Side-chain swaps in a minibinder against a transposase InsH N-terminal domain-containing protein

The starting design was a 63-residue minibinder that laid its first two helices and their neighbouring loops against a mostly helical surface of the target, a transposase InsH N-terminal domain-containing protein from Pseudomonadota. All structures and binding changes here were predicted by computer, and none was measured.

Target sequence: MLSLFADQERKAKLDSLGDPLTLLNKHVDFAALAVEIDRWAPRPSRAKGGRSPYPTELMTRLLILQHLFNLSDEQMEYQLLDRMSFQRFAGLKHAGRVPDRNTICVFRERLLQANVEHQIFAEVHRQLQ

Starting binder: MDEKFSIEEIEEFAYELFKEVPFEGIARILIKIVAKELNPDLTEEEAQAIAERVLERIKEARQ

Predicted complex (target, then binder):
């Protein structure tokens, strides 16, 4: 009796932790991080056609997914179309539009040119502590 | 009644949760968070040791 009840409580505890994406979402303020990223690597304003239609927060969440699972831009595009857990983490609605590999590449190149990719992961590390 | 998880139980759970997550930097930190959630009495050194052992198992499993 008590052993069975304790097993149910332990299983509930494990279930409450969820998966790595759930843990990231609990511990990292991606909206605040996106504000910092726009400050560190300003969007190319007034640049012809350089503005992404996607919020920086969404693109940042994709960058984190890409690194966490070691995915190429092509694999990331494919995984976004195929995996509901990725879509939920990114805040994408149903299987409508997802950023394509070129959009992901342009965002990463913006960060690389500003030399801030290290700062993004350092800030994620800081928030997780 | 105190249902703390043993180090062995924490390591097995964390291994299963992170075995397909190859980015060690974030995985290490998340494993420590999981360990402290499952046993709040862990010292920082104990949580770190758990994370390093889990990451080593993941690396070995991928070879």
């Amino acid at each position: 009796m008590l052993s069975l009840f304790a097993d149910q409580e332990r299983k509930a505890k494990l279930d409450s932790l969820g998966d790595p994406l759930t843990l990231l979402n609990k511990h990292v303020d991606f909206a605040a991080l996106a504000v910092e990223i726009d400050r560190w690597a300003p969007r190319p304003s007034r640049a012809k056609g350089g503005r992404s239609p996607y919020p920086t927060e969404l693109m940042t969440r994709l960058l984190i997914l890409q690194h966490l699972f070691n995915l190429s831009d092509e694999q990331m595009e494919y995984q976004l179309l195929d995996r509901m857990s990725f879509q939920r983490f990114a805040g994408l609605k149903h299987a409508g539009r997802v950023p394509d590999r070129n959009t992901i590449c342009v965002f990463r190149e913006r960060l690389l040119q500003a030399n801030v990719e290290h700062q993004i992961f350092a800030e994620v590390h800081r928030q997780l502590q | 009644m105190d249902e703390k998880f043993s180090i062995e139980e924490i390591e097995e759970f964390a291994y299963e949760l992170f075995k397909e997550v190859p980015f060690e930097g974030i995985a290490r930190i998340l494993i420590k968070i999981v360990a402290k959630e499952l046993n709040p009495d862990l010292t920082e050194e104990e949580a770190q040791a758990i994370a390093e052992r889990v990451l080593e198992r993941i690396k070995e499993a991928r070879q």

At one end of the site, binder K4, F5 and E9 gathered around target R10, while binder E37 formed a salt bridge with target K13. Binder F13 and L38 covered target L14 and L17, and the binder's own L17 lay against target D19 and P20. The loop between the helices met target L68 and F69. From the second helix, binder I26, I29, L30 and I33 faced a largely nonpolar patch that included target L24, F121 and L128.

1. F5L, in the binder's N-terminal loop, was expected to hurt binding. The phenylalanine had spanned target R10, K13 and L14, whereas leucine reached only R10, and the backbone hydrogen bond from binder K4 to that arginine also disappeared. The broad ring probably suited a surface formed by leucine and the long stems of two basic residues. F5 stayed.

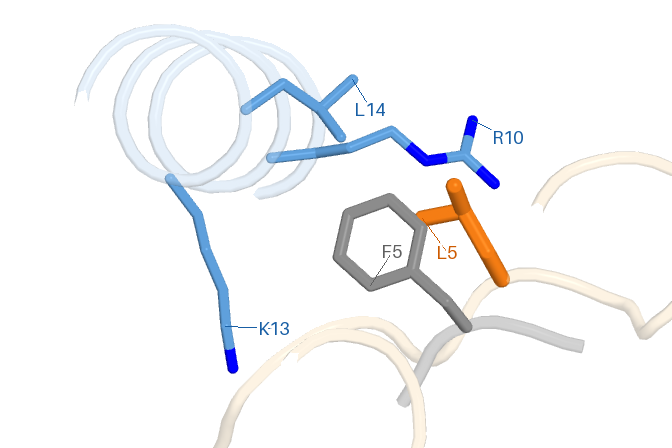
F5L beside target R10, K13 and L14, with the old side chain in gray, the new one in orange and target residues in blue. Throughout, dashed lines are the polar contacts of just the one model drawn; only those that persist from model to model count as bonds in the text.

2. L17M, in the binder's first helix, was expected to help. Methionine kept the leucine's contacts with target D19 and P20 and also reached target L17, while binder L30 picked up target L23. A flexible, unbranched side chain may have settled more easily where the target passed between helix and loop, though this did not show that either new contact was essential. This mutant became the best design so far.

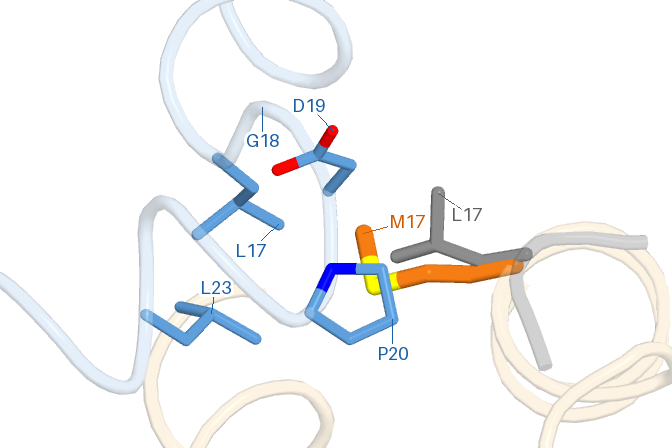
The binder's L17M swap with target L17, G18, D19, P20 and L23.

3. Shortening a second-helix residue with I26V was expected to hurt. In the best design so far, the isoleucine touched target L68 and L128, and valine traded these for F121. Binder F23 lost target F121, although binder I33 gained target L128. Valine was probably too short to bridge the same nonpolar gap, and I26 was kept.

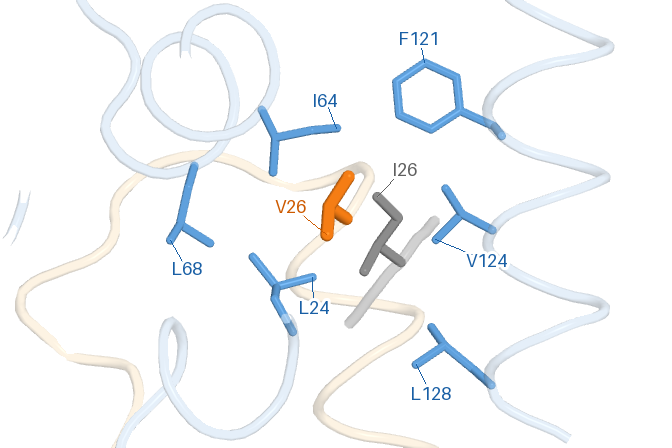
I26V among target L24, I64, L68, F121, V124 and L128.

4. With I33Q, further along that helix, the expected effect was to hurt binding. Isoleucine had rested against target H27. Glutamine held that contact and added hydrogen bonds to H27 and the backbone of target L128, while binder I26 gained target V124. An amide must shed water to make such bonds, and here they may not have repaid that cost. The swap was dropped.

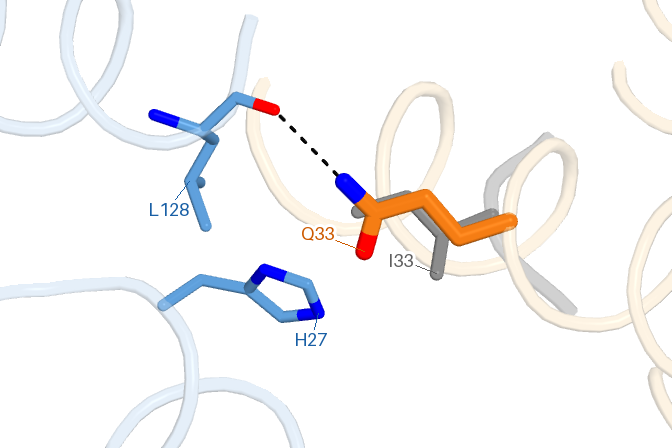
I33Q next to target H27 and L128.

5. F13D put an acid on the first helix and was expected to hurt. The ring had covered target L14 and L17, but aspartate touched only L14, and binder M17 lost its hold on target L17 too. Placing a charge against these leucines was the likely penalty, since they offered a carboxylate nothing in exchange for its water. F13 remained.

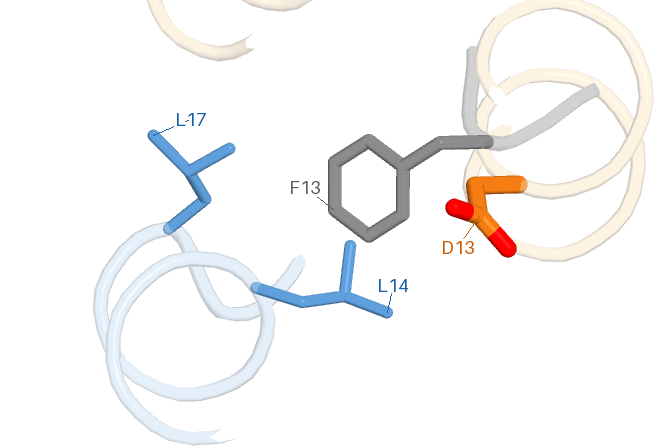
F13D facing target L14 and L17.

6. Together, D2T and I29P were expected to help. In the N-terminal loop, threonine reached target R10, where aspartate had had no lasting partner. In the second helix, proline met target H125 and L128 just as isoleucine had. Binder I26 also gained target L24, and binder I33 gained target L128. Proline often strains a helix, but it may have adjusted how this one sat. Neither swap could be credited alone, and both went into the best design so far.

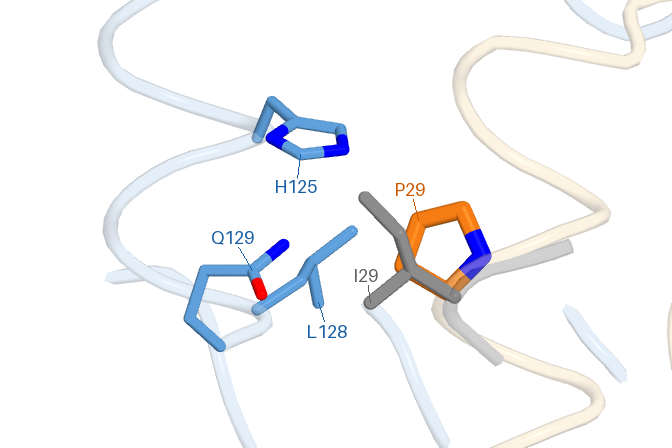
I29P with target H125, L128 and Q129.

7. L38Y, toward the end of the second helix, was expected to hurt badly. Tyrosine retained the leucine's contacts with target L14 and L17 and added K13, and binder M17 gained target G18. However, binder K4 lost its hydrogen bond to target R10, and binder V21 came off target P20. The bulkier side chain may have disturbed the fit well beyond its own position. L38 was retained.

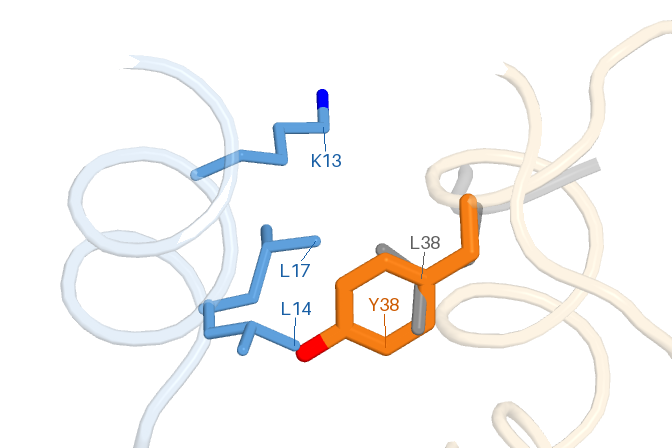
L38Y alongside target K13, L14 and L17.

8. Pairing M17V with E37D was expected to make little difference. Valine touched target G18 and P20, where methionine had touched L17, D19 and P20. On the second helix, aspartate preserved both the salt bridge to target K13 and the contact with target L17. Binder F13 gained target G18 and binder L38 gained target K13, while binder V21 lost target F69. Gains and losses may have cancelled, and neither swap was carried forward.

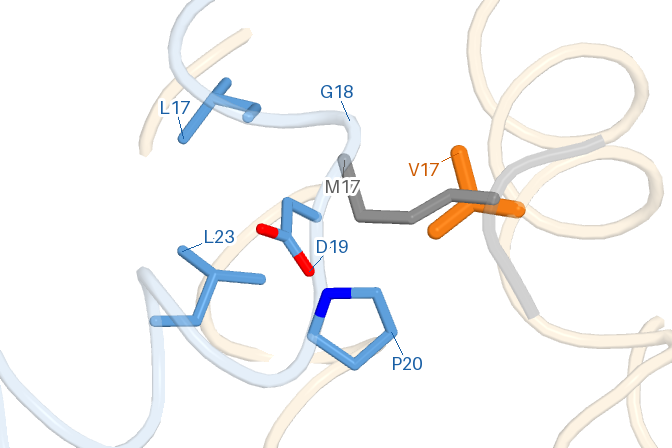
M17V near target L17, G18, D19, P20 and L23.

9. No real change was expected from M1S. Neither methionine nor serine made a lasting contact with the target from the tip of the binder's N-terminal loop, which probably explained why size and polarity mattered so little there. M1 stayed.

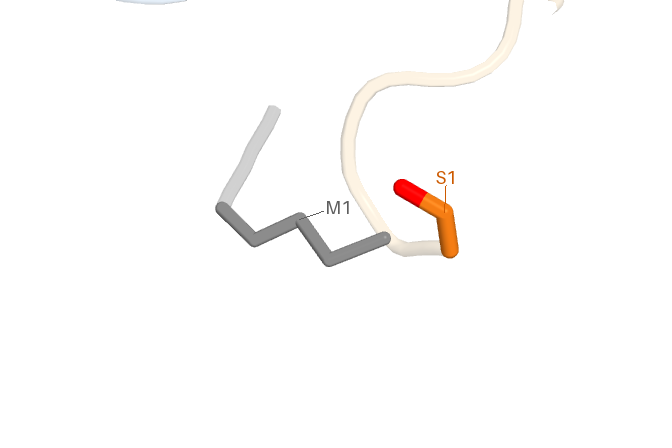
M1S, with the old binder laid onto the new pose and no target residue near enough to draw.

10. T2E was expected to leave binding about where it was. The threonine's contact with target R10 vanished, and the glutamate sat near the like charge of target E9. That looked unfavorable, but a mobile loop and surrounding water could have softened the repulsion. The result suggested that the threonine's contact was worth little by itself, though T2 remained in place.

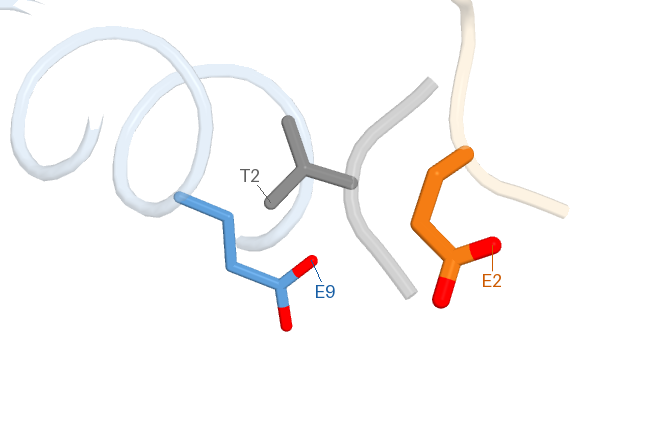
T2E near target E9, with the old binder laid onto the new pose.

11. Two aromatic swaps, M17Y and I33F, were jointly expected to neither help nor hurt. Tyrosine kept target P20 but exchanged L17 and D19 for F69, while phenylalanine added target L23 to the isoleucine's H27 and L128. The binder shifted as a whole: its F13 moved off target L17 onto D15 and G18, its P22 gained target N70, and its V21 and F23 lost target P20 and L68, respectively. The rings seemed to be accommodated in a different but comparable arrangement, and neither was kept.

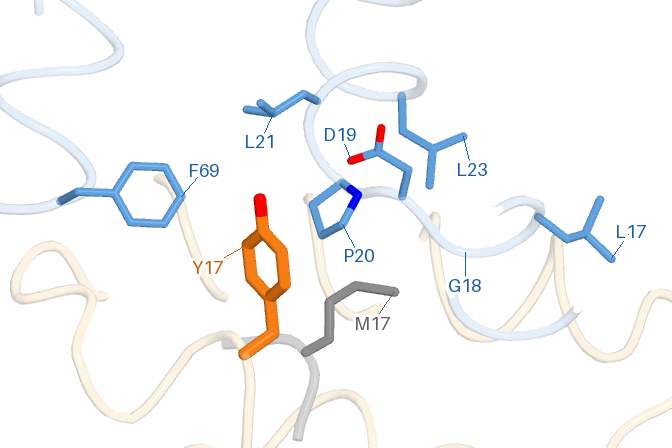
M17Y amid target L17, D19, P20, L23 and F69.

12. L30W, in the middle of the second helix's binding face, was expected to hurt a great deal. Leucine had nestled among target L23, L24 and L128. Tryptophan gave up L128, reached target P20 and L68, and hydrogen-bonded to the P20 backbone. Binder I33 gained target L23 and binder E37 gained a backbone hydrogen bond to target K13, but binder V21 and I26 lost target P20 and L24, respectively. Despite the new contacts, the large ring probably crowded a space that leucine had already filled well. L30 stayed.

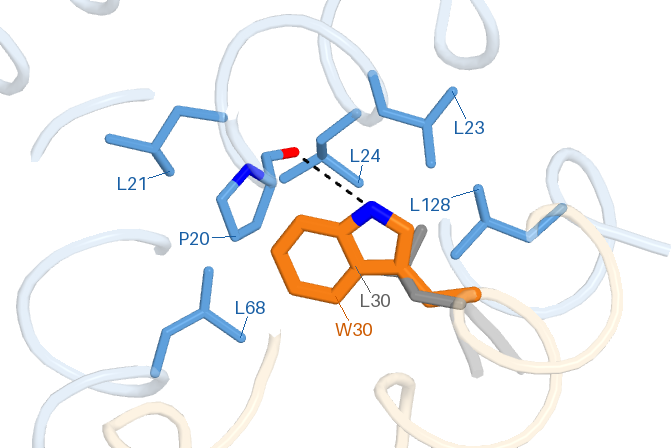
L30W surrounded by target P20, L21, L23, L24, L68 and L128.

13. For F13V, the expectation was roughly unchanged binding. Valine touched target L14 but no longer L17, and binder M17 and V21 both lost target P20. Aspartate had given up the same direct contact and fared worse, which suggested that nonpolar character mattered more at this position than the reach of a ring. The best design so far kept F13.

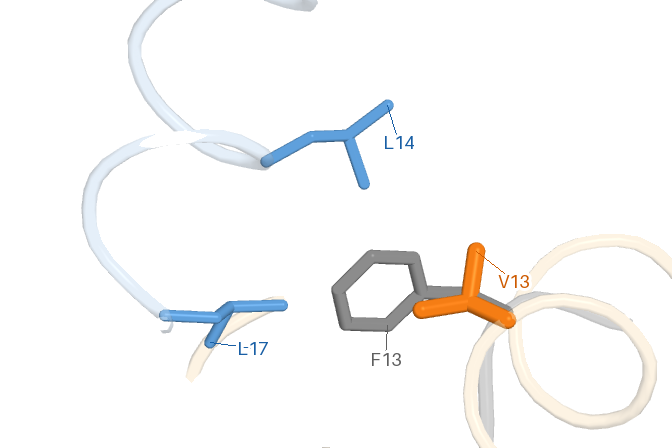
F13V opposite target L14 and L17.

14. The conservative swap K4R was expected to be neutral. Arginine made the same backbone hydrogen bond to target R10 as lysine had. With the contact running through the main chain, a different basic side chain presumably had little to add, and the swap was not adopted.

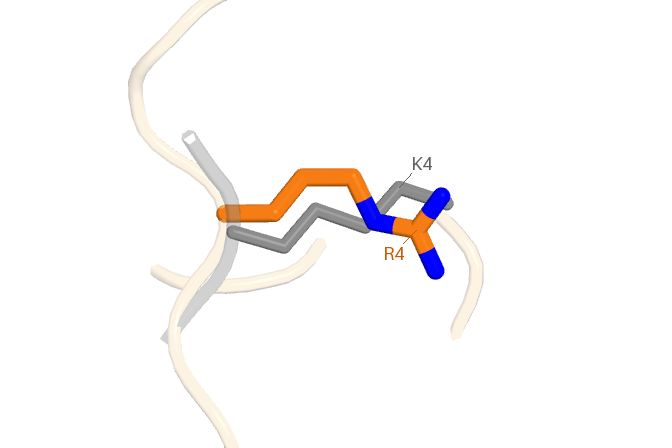
K4R, with no target residue close enough to be drawn.

15. E20D, in the loop between the helices, had no appreciable expected effect. Both acids only grazed target F69. Nearby, binder P22 gained target L68 as binder V21 lost target F69, apparently an even trade within the loop. E20 was left as it was.

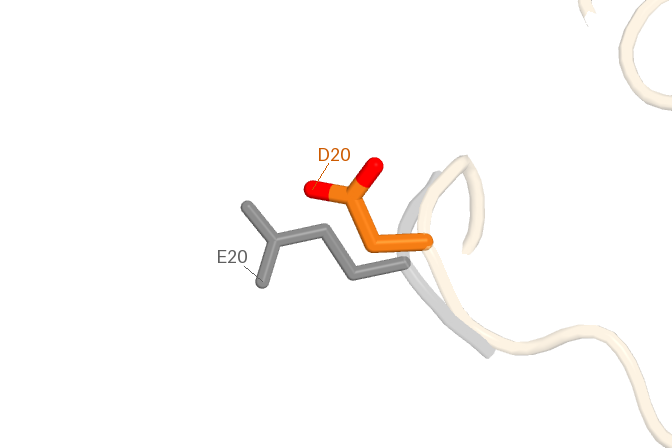
E20D, shown without target residues because none lay close enough.

16. P22R, in the same loop, was expected to help. Proline had leaned on target F69. Arginine kept that contact, extended to target N70 and formed a main-chain hydrogen bond with the backbone of target L68. Binder V21 lost target L68 and F69, and binder I33 lost target L128. Because proline lacks a backbone NH, the gain may have owed as much to restoring that donor as to the arginine side chain. This mutant became the best design so far.

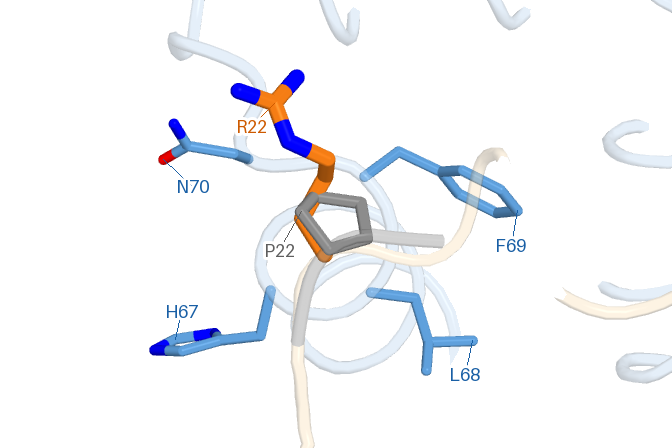
P22R beside target H67, L68, F69 and N70.

17. Binding was expected to hold about steady with F13I. Like valine, isoleucine reached target L14 and missed L17. Binder M17 also lost target P20, and binder L38 lost target L14. The contacts alone did not explain why these losses were tolerated, but the result again fitted a position that accepted several nonpolar shapes. F13 was kept.

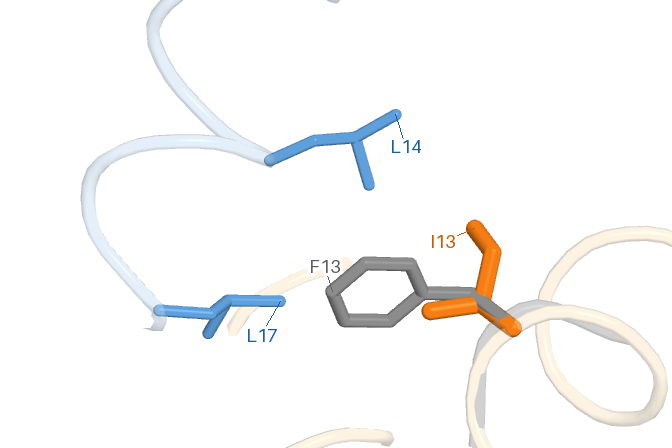
F13I with target L14 and L17.

18. K4W was expected to change binding very little. Tryptophan only brushed target R10, and the lysine's backbone hydrogen bond to it was gone, but binder T2 formed a hydrogen bond with target E9. The N-terminal loop may simply have exchanged one polar attachment for another. The swap was not taken up.

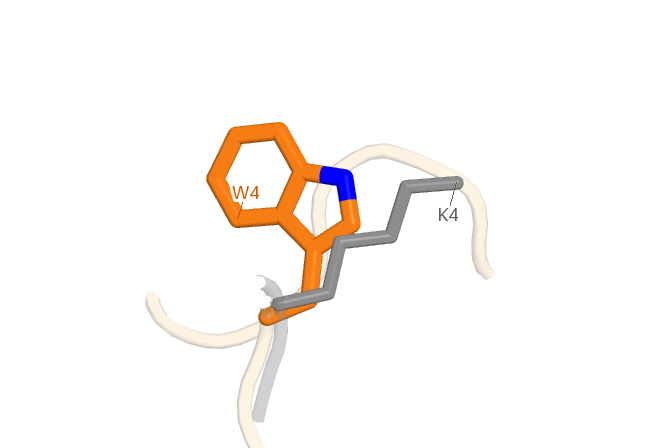
K4W, with no target residue within drawing range.

The best design overall was mutant 16, which carried D2T, L17M, P22R and I29P. It was predicted to bind far better than the starting design, and its interface was modelled with confidence.

Final binder: MTEKFSIEEIEEFAYEMFKEVRFEGIARPLIKIVAKELNPDLTEEEAQAIAERVLERIKEARQ

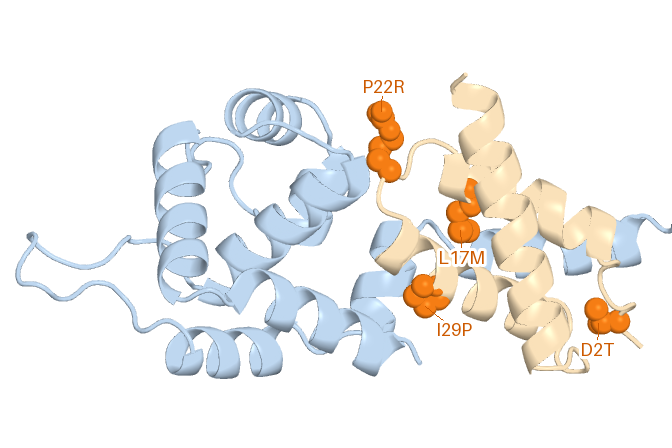
The whole final complex, with the target in pale blue, the binder in pale orange and side chains that differ from the start as orange spheres.

For this target, the predictions favored a closely fitted nonpolar face: phenylalanine at binder position 5 against target R10, K13 and L14, isoleucine at 26 by target L68, leucine at 30 by target L24 and L128, and leucine at 38 on target L14 and L17. Binder positions 13 and 33 did best with nonpolar side chains, with some freedom of shape. Methionine was preferred to leucine at 17, although valine and tyrosine matched it in double mutants. Proline at 29 was favored together with threonine at 2.

Around that face, the favored design had arginine at binder position 22, joined backbone to backbone with target L68, and salt bridges from binder E9 and E37 to target R10 and K13. Binder positions 1, 2, 4 and 20 were indifferent to the single swaps tried. The predictions argued against shrinking 5 or 26, placing an acid at 13 or an amide at 33, and most strongly against large aromatic rings at 30 or 38, even where these added contacts.